# Minibinder substitutions against a twin-arginine translocation signal domain protein

The target was a twin-arginine translocation pathway signal sequence domain-containing protein from Hyphomicrobiales.

Target sequence: MSFTTLRAIAPGASAALALGLMLATTNVAKVMAAEEIATGSFYGESKHVTTGSVTIERDGDKVFVVLGENFSLDGAPNPTLGFTKDGKFDKATEFSDLKKLNGRQVYELPKGIMVSAYDAITVWCAKFAVPLGSAKLK

Starting binder sequence: MTEEQVEELKDFIEALLGIYDLLDEGQFSFAEAILEAQRRRLARLEISPEIRRELEDFIEEMERELERRWAEAQQ

This is the structural model for those sequences.
């Protein structure tokens, strides 16, 4: 009676890995609904270090702001997210507190914000009304 | 002044006063960046020339205090 030793090693690991790969490939092939409408890379502002990528995606009637896994902010009081036009943060576009200082994050953009009207997405310090970093949108 | 203008002025003054917290915490480089930003913000406020002059004088005093404290911290 040695069912525990046979389960752990060869056939289960190989089958699970192959199955996981198949599911991942079919899921990727199925993702055709989301459309990238903008992208950018952060640079720091106000003596803060802000790095990483951002993508703005349309999925049906909804728009999402996706901070990449490489996103990082070195810290600040009360960071928020919004949009900048001609070097000026538009407070009316402030749509969320920044949930985490690092890593992948997804935000649903409120209706009424036209991304095409803005030059950049900005991590904003609401306490001092200064930008912590921006990503020019292309 | 409209109510929007008064609220903007209040927010500006609160941000300036908050800079003293940065000075007390030794965050001199950040305080410098914020003061530079507040000068640009002051230029855009819809306020009387008299109020603008007083706020400019206050910022100048804060800049001197920042310089003094930063120099002492590097001793």

All structures and binding outcomes below were computed rather than measured.

## Trial 1: S29G

After S29G, predicted affinity was about the same. The substitution removed a small polar side chain from binder helix 2, but neither version could be placed reliably on the target. The starting design remained the current lead.

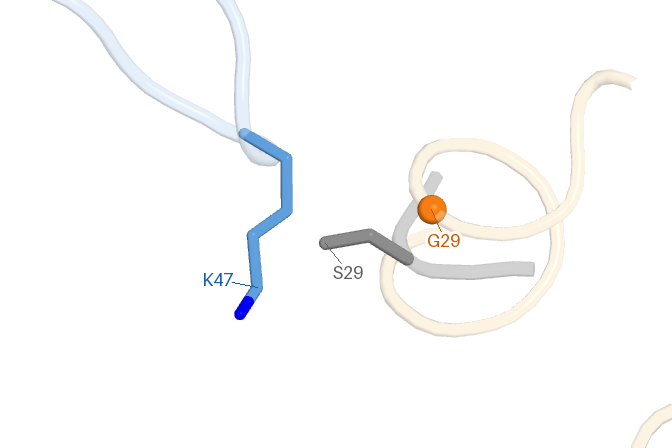
S29G near target K47, with the old side chain gray, the new one orange and target residues blue. Here and below, any dashes link polar atoms that lie close in one sampled model; the discussion ignores those that don't recur across predictions.

## Trial 2: F30V

F30V made the binder a looser predicted partner and was dropped. Valine offers less hydrophobic surface than phenylalanine, which may have mattered at this helix 2 position, although both poses were uncertain.

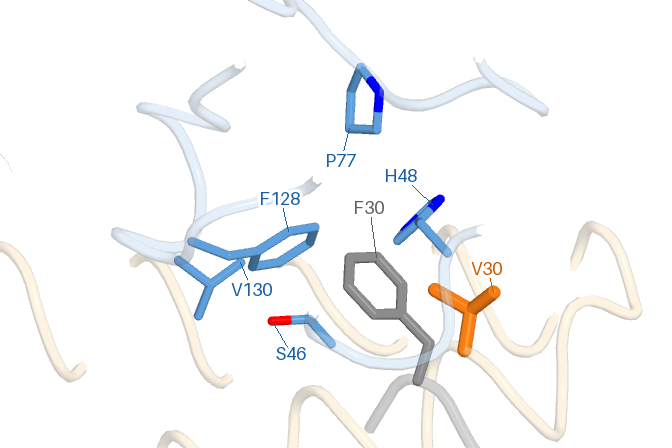
F30V with target S46, H48, P77, F128 and V130.

## Trial 3: I19M and F30L

According to the model, I19M with F30L likely diminished binding. The pair put a flexible side chain in helix 1 and removed an aromatic ring from helix 2. No dependable pose emerged, and neither substitution could be blamed alone.

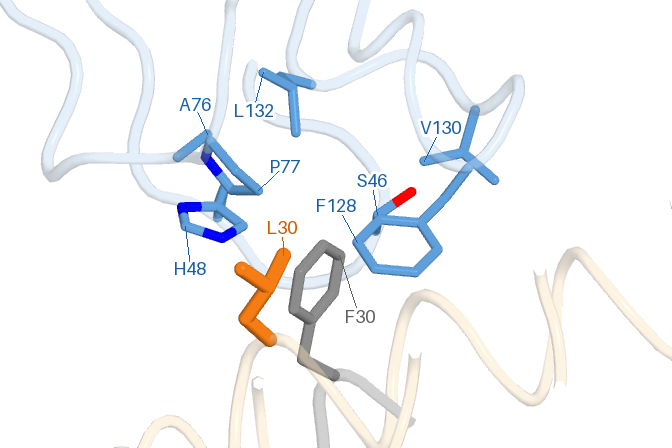
F30L with target S46, H48, P77, F128, V130 and L132.

## Trial 4: F30H and A33H

By the model's reckoning, the F30H/A33H variant was a weaker binder than the current lead. Two polar rings replaced nonpolar side chains one turn apart on helix 2, and the pose stayed unresolved. Every variant lacking F30 had fared worse, suggesting a preference for phenylalanine, though only F30V tested that position alone.

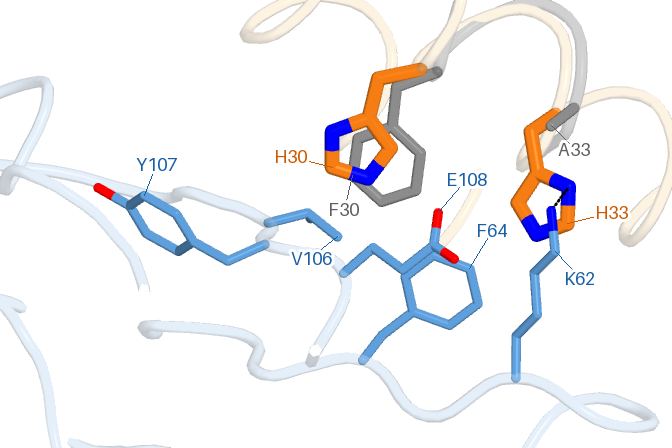
F30H and A33H near target K62, F64, V106, Y107 and E108, with the old binder superimposed on the new pose.

## Trial 5: A15Y and I34F

The binder with A15Y and I34F was predicted to underperform the current lead. Both added aromatic bulk, in helices 1 and 2 respectively. Crowding was possible, but there were no trustworthy contacts to confirm it.

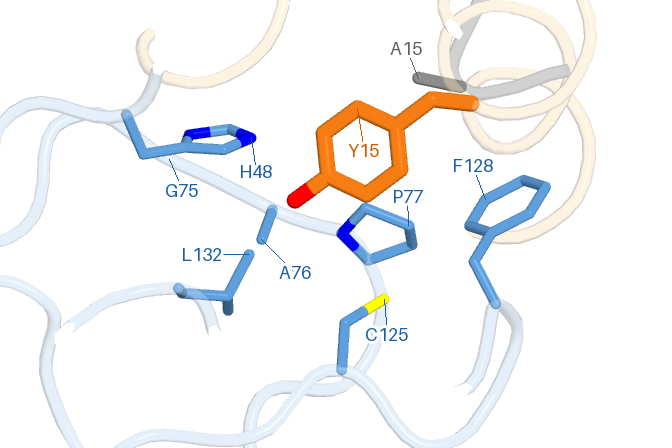
A15Y near target H48, P77, C125, F128 and L132, with the old binder superimposed on the new pose.

## Trial 6: A15E and D57E

With A15E and D57E installed, the design was modelled as an inferior binder. The first added a negative charge to helix 1, and the second lengthened an acidic side chain in helix 3. The binding mode remained uncertain, leaving the loss unexplained.

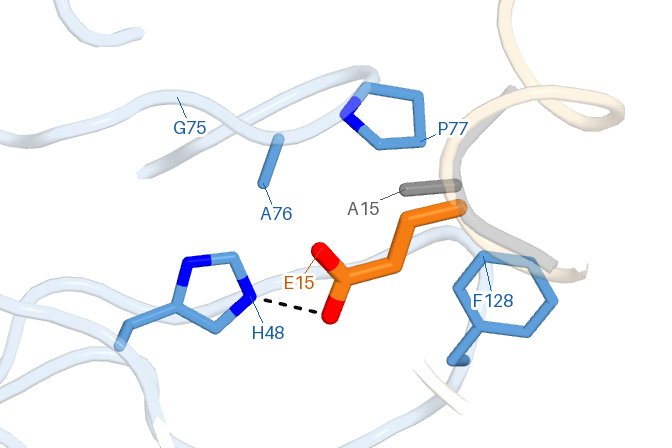
A15E near target H48, G75, A76, P77 and F128, with the old binder superimposed on the new pose.

## Trial 7: L22W

After L22W, computed affinity was lower. The large indole may have fitted this helix 1 site less well than leucine, but neither pose was reliable enough to show how.

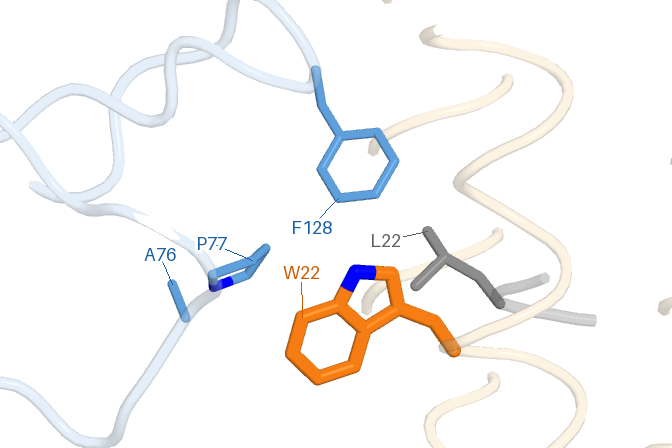
L22W with target A76, P77 and F128.

## Trial 8: I19V

I19V left the binder an essentially unchanged partner in the prediction. Valine preserved the branched, nonpolar character of this helix 1 residue. A pose did emerge, with V19 grazing target F128, but the starting design stayed the current lead.

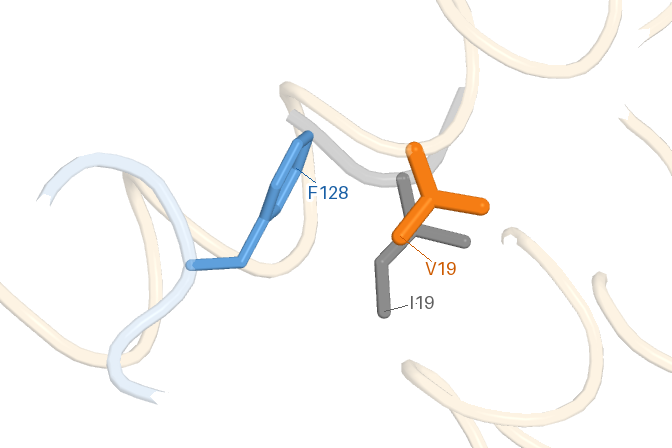
I19V with target F128.

## Trial 9: Q38H

The model indicated that Q38H likely enhanced binding. Where the starting design had no settled pose, this variant placed H38, on helix 2, in light contact with target F128 and A129. Histidine is more rigid than glutamine and can still form hydrogen bonds, which may have helped position the helix, although such faint contacts explained little. This variant became the current lead.

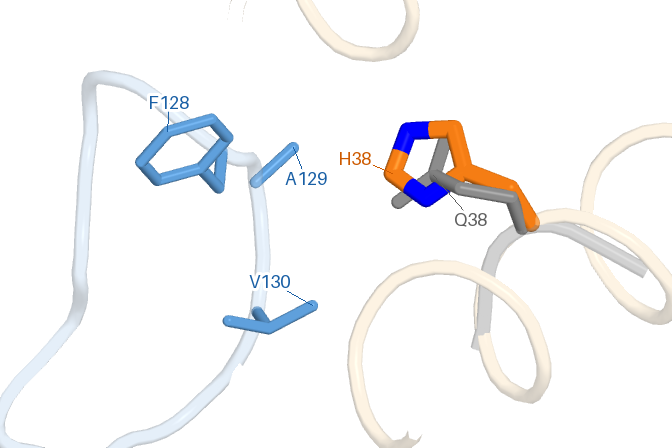
Q38H with target F128, A129 and V130.

## Trial 10: G18V and I34V

The G18V/I34V variant was computed to be a weaker binder than the current lead. Before the change, G18 in helix 1 brushed target F128, while I34 in helix 2 packed against target F128 and V130. Afterwards the pose was unreliable. Added bulk at position 18, reduced packing at position 34, or both could have been responsible.

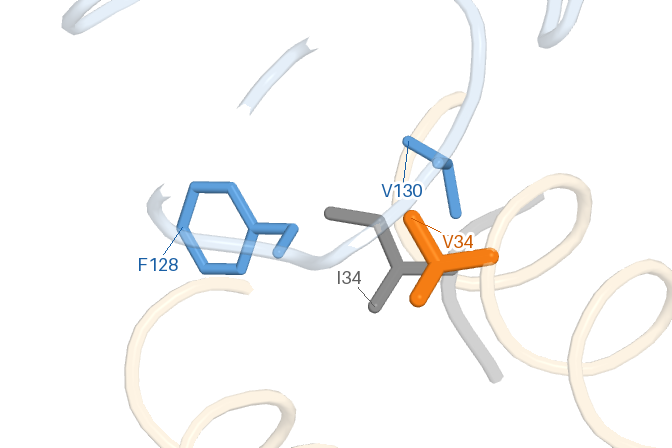
I34V with target F128 and V130.

## Trial 11: L22W

The binder with L22W, now combined with H38, fell far short of the current lead in predicted binding. L22 had rested against target F128, and with tryptophan no convincing pose remained. Together with trial 7, this suggested that the site suited a medium aliphatic side chain better than a large, rigid ring.

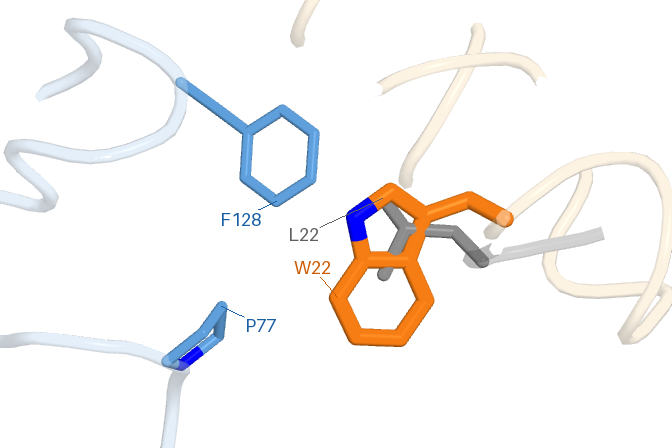
L22W with target P77 and F128.

## Trial 12: S29L

With S29L installed, the design was a roughly equivalent binder in the model. Serine and leucine both packed against target K47, so the extra hydrophobic surface apparently gained nothing beside this charged loop residue. The substitution was not kept.

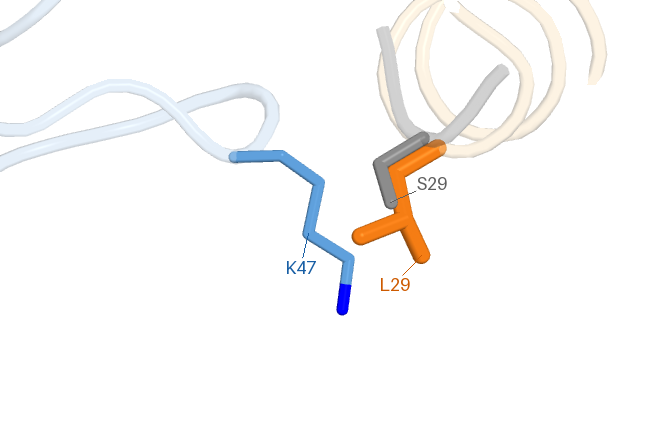
S29L with target K47.

## Trial 13: I19T

After I19T, predicted affinity was far lower. I19 had made only glancing contact with target F128, yet threonine left the pose undefined. Threonine resembles the previously tolerated valine in shape, so its hydroxyl was the likelier problem, perhaps disturbing nonpolar packing within the binder as well as at the interface.

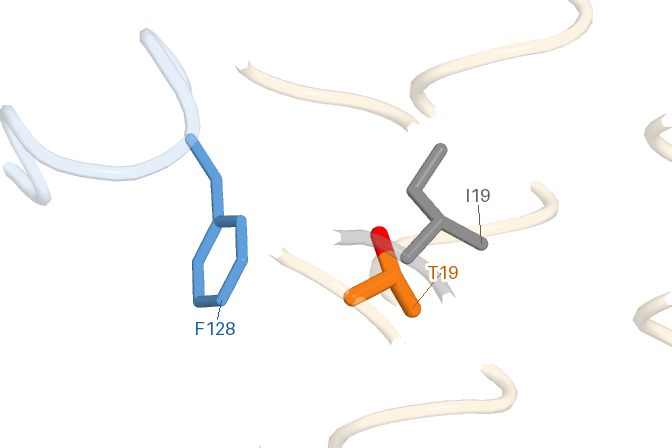
I19T with target F128.

## Trial 14: I34T

I34T made the binder a much looser predicted partner. Isoleucine had lain against target F128 and V130, whereas the threonine variant had no credible pose. A smaller, polar side chain probably covered these hydrophobic residues poorly.

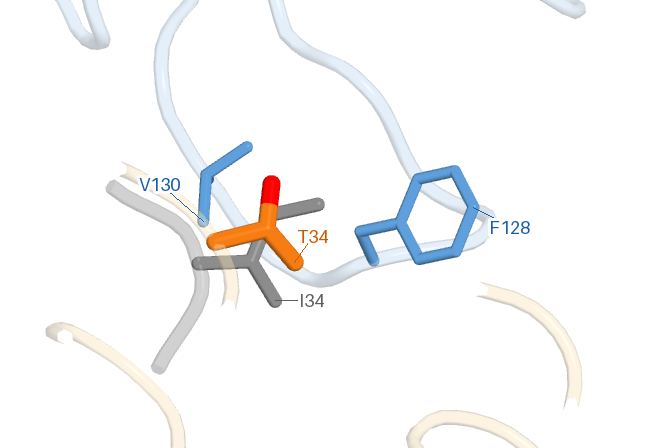
I34T with target F128 and V130.

## Trial 15: S29G

From what the model showed, S29G likely enhanced binding in the H38 background. Packing against target K47 dwindled to a light touch. Glycine may have allowed helix 2 to settle more closely, but the contacts did not establish this, and the larger leucine had carried no penalty. S29G had been neutral in trial 1, so its benefit appeared to depend on H38. It joined the current lead.

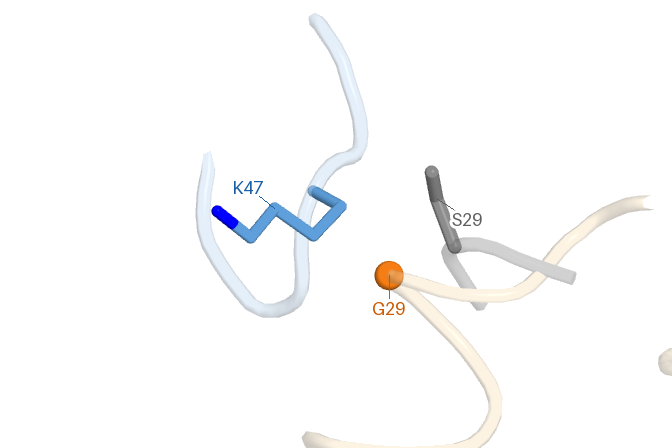
S29G with target K47.

## Trial 16: T2S and F12L

By the model's reckoning, the T2S/F12L variant was a far stronger binder than the current lead. Neither position 2, in the N-terminal loop, nor position 12, in helix 1, contacted the target consistently before or after.

Salt bridges appeared elsewhere on helix 1, joining binder E4 and E8 to target K88, and binder E7 to target K91. The substitutions may have repositioned the helix so that its existing glutamates reached these lysines. Their individual contributions could not be separated, and both were carried forward.

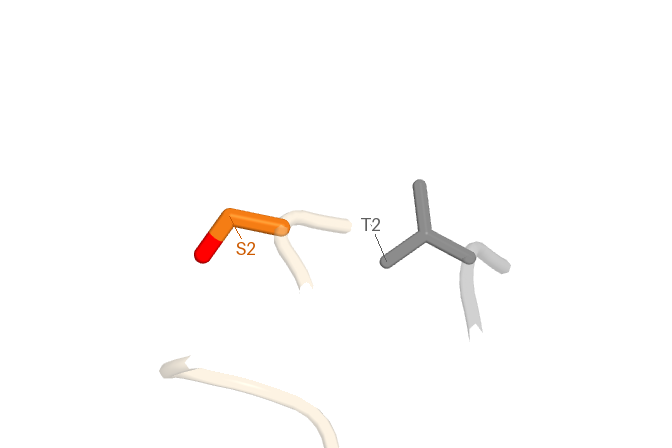
T2S, with the old binder superimposed on the new pose and no target residue close enough to draw.

## Trial 17: I19L

The binder with I19L roughly matched the current lead in predicted binding. Leucine skimmed target F128 just as isoleucine had, consistent with a position that needed nonpolar character more than an exact shape. I19 was retained.

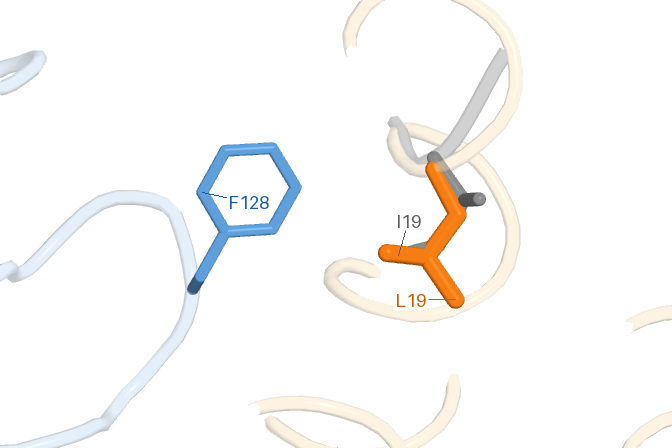
I19L with target F128.

## Final design and target preferences

The best design came from trial 16 and carried T2S, F12L, S29G and Q38H. It was predicted to bind far better than the starting design, with a confidently modelled interface.

Final binder sequence: MSEEQVEELKDLIEALLGIYDLLDEGQFGFAEAILEAHRRRLARLEISPEIRRELEDFIEEMERELERRWAEAQQ

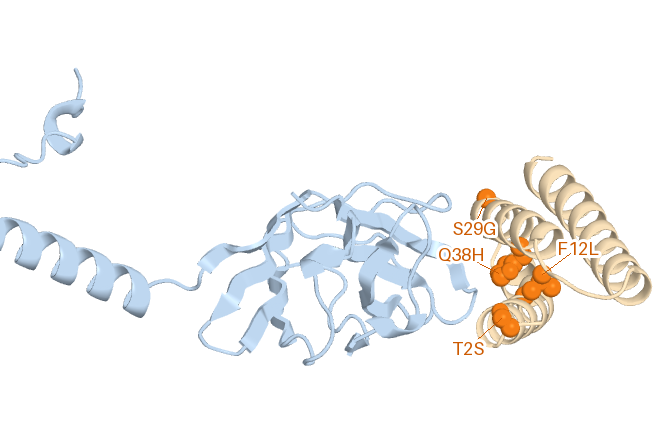
The final complex, with the target pale blue, the binder pale orange and side chains that differ from the start as orange spheres.

The predictions favored a hydrophobic core around target F128, which was contacted by binder A15, L22, F30 and I34. Binder F30 also packed against target S46, H48, C125, V130 and L132, while binder I34 reached target V130 and binder A33 met target S46. The preferred side chains were phenylalanine at 30, medium aliphatics at 22 and 34, and a nonpolar residue at 19. Small residues at 15, 18 and 33 also appeared suitable, although these were only altered in pairs.

Around this core, the predictions favored polar contacts. Binder H38 and R41 formed hydrogen bonds to the backbone of target F128 and A129, respectively. On helix 1, acidic E4 and E8 paired with target K88, and E7 and D11 with target K91, with D11 also packing against target A129. Glycine at binder position 29 helped once H38 was present, and the S2/L12 pair seemed to act indirectly.

The clearest changes to avoid, according to the predictions, were threonine at binder position 19 or 34, tryptophan at 22, and loss of the phenylalanine at 30.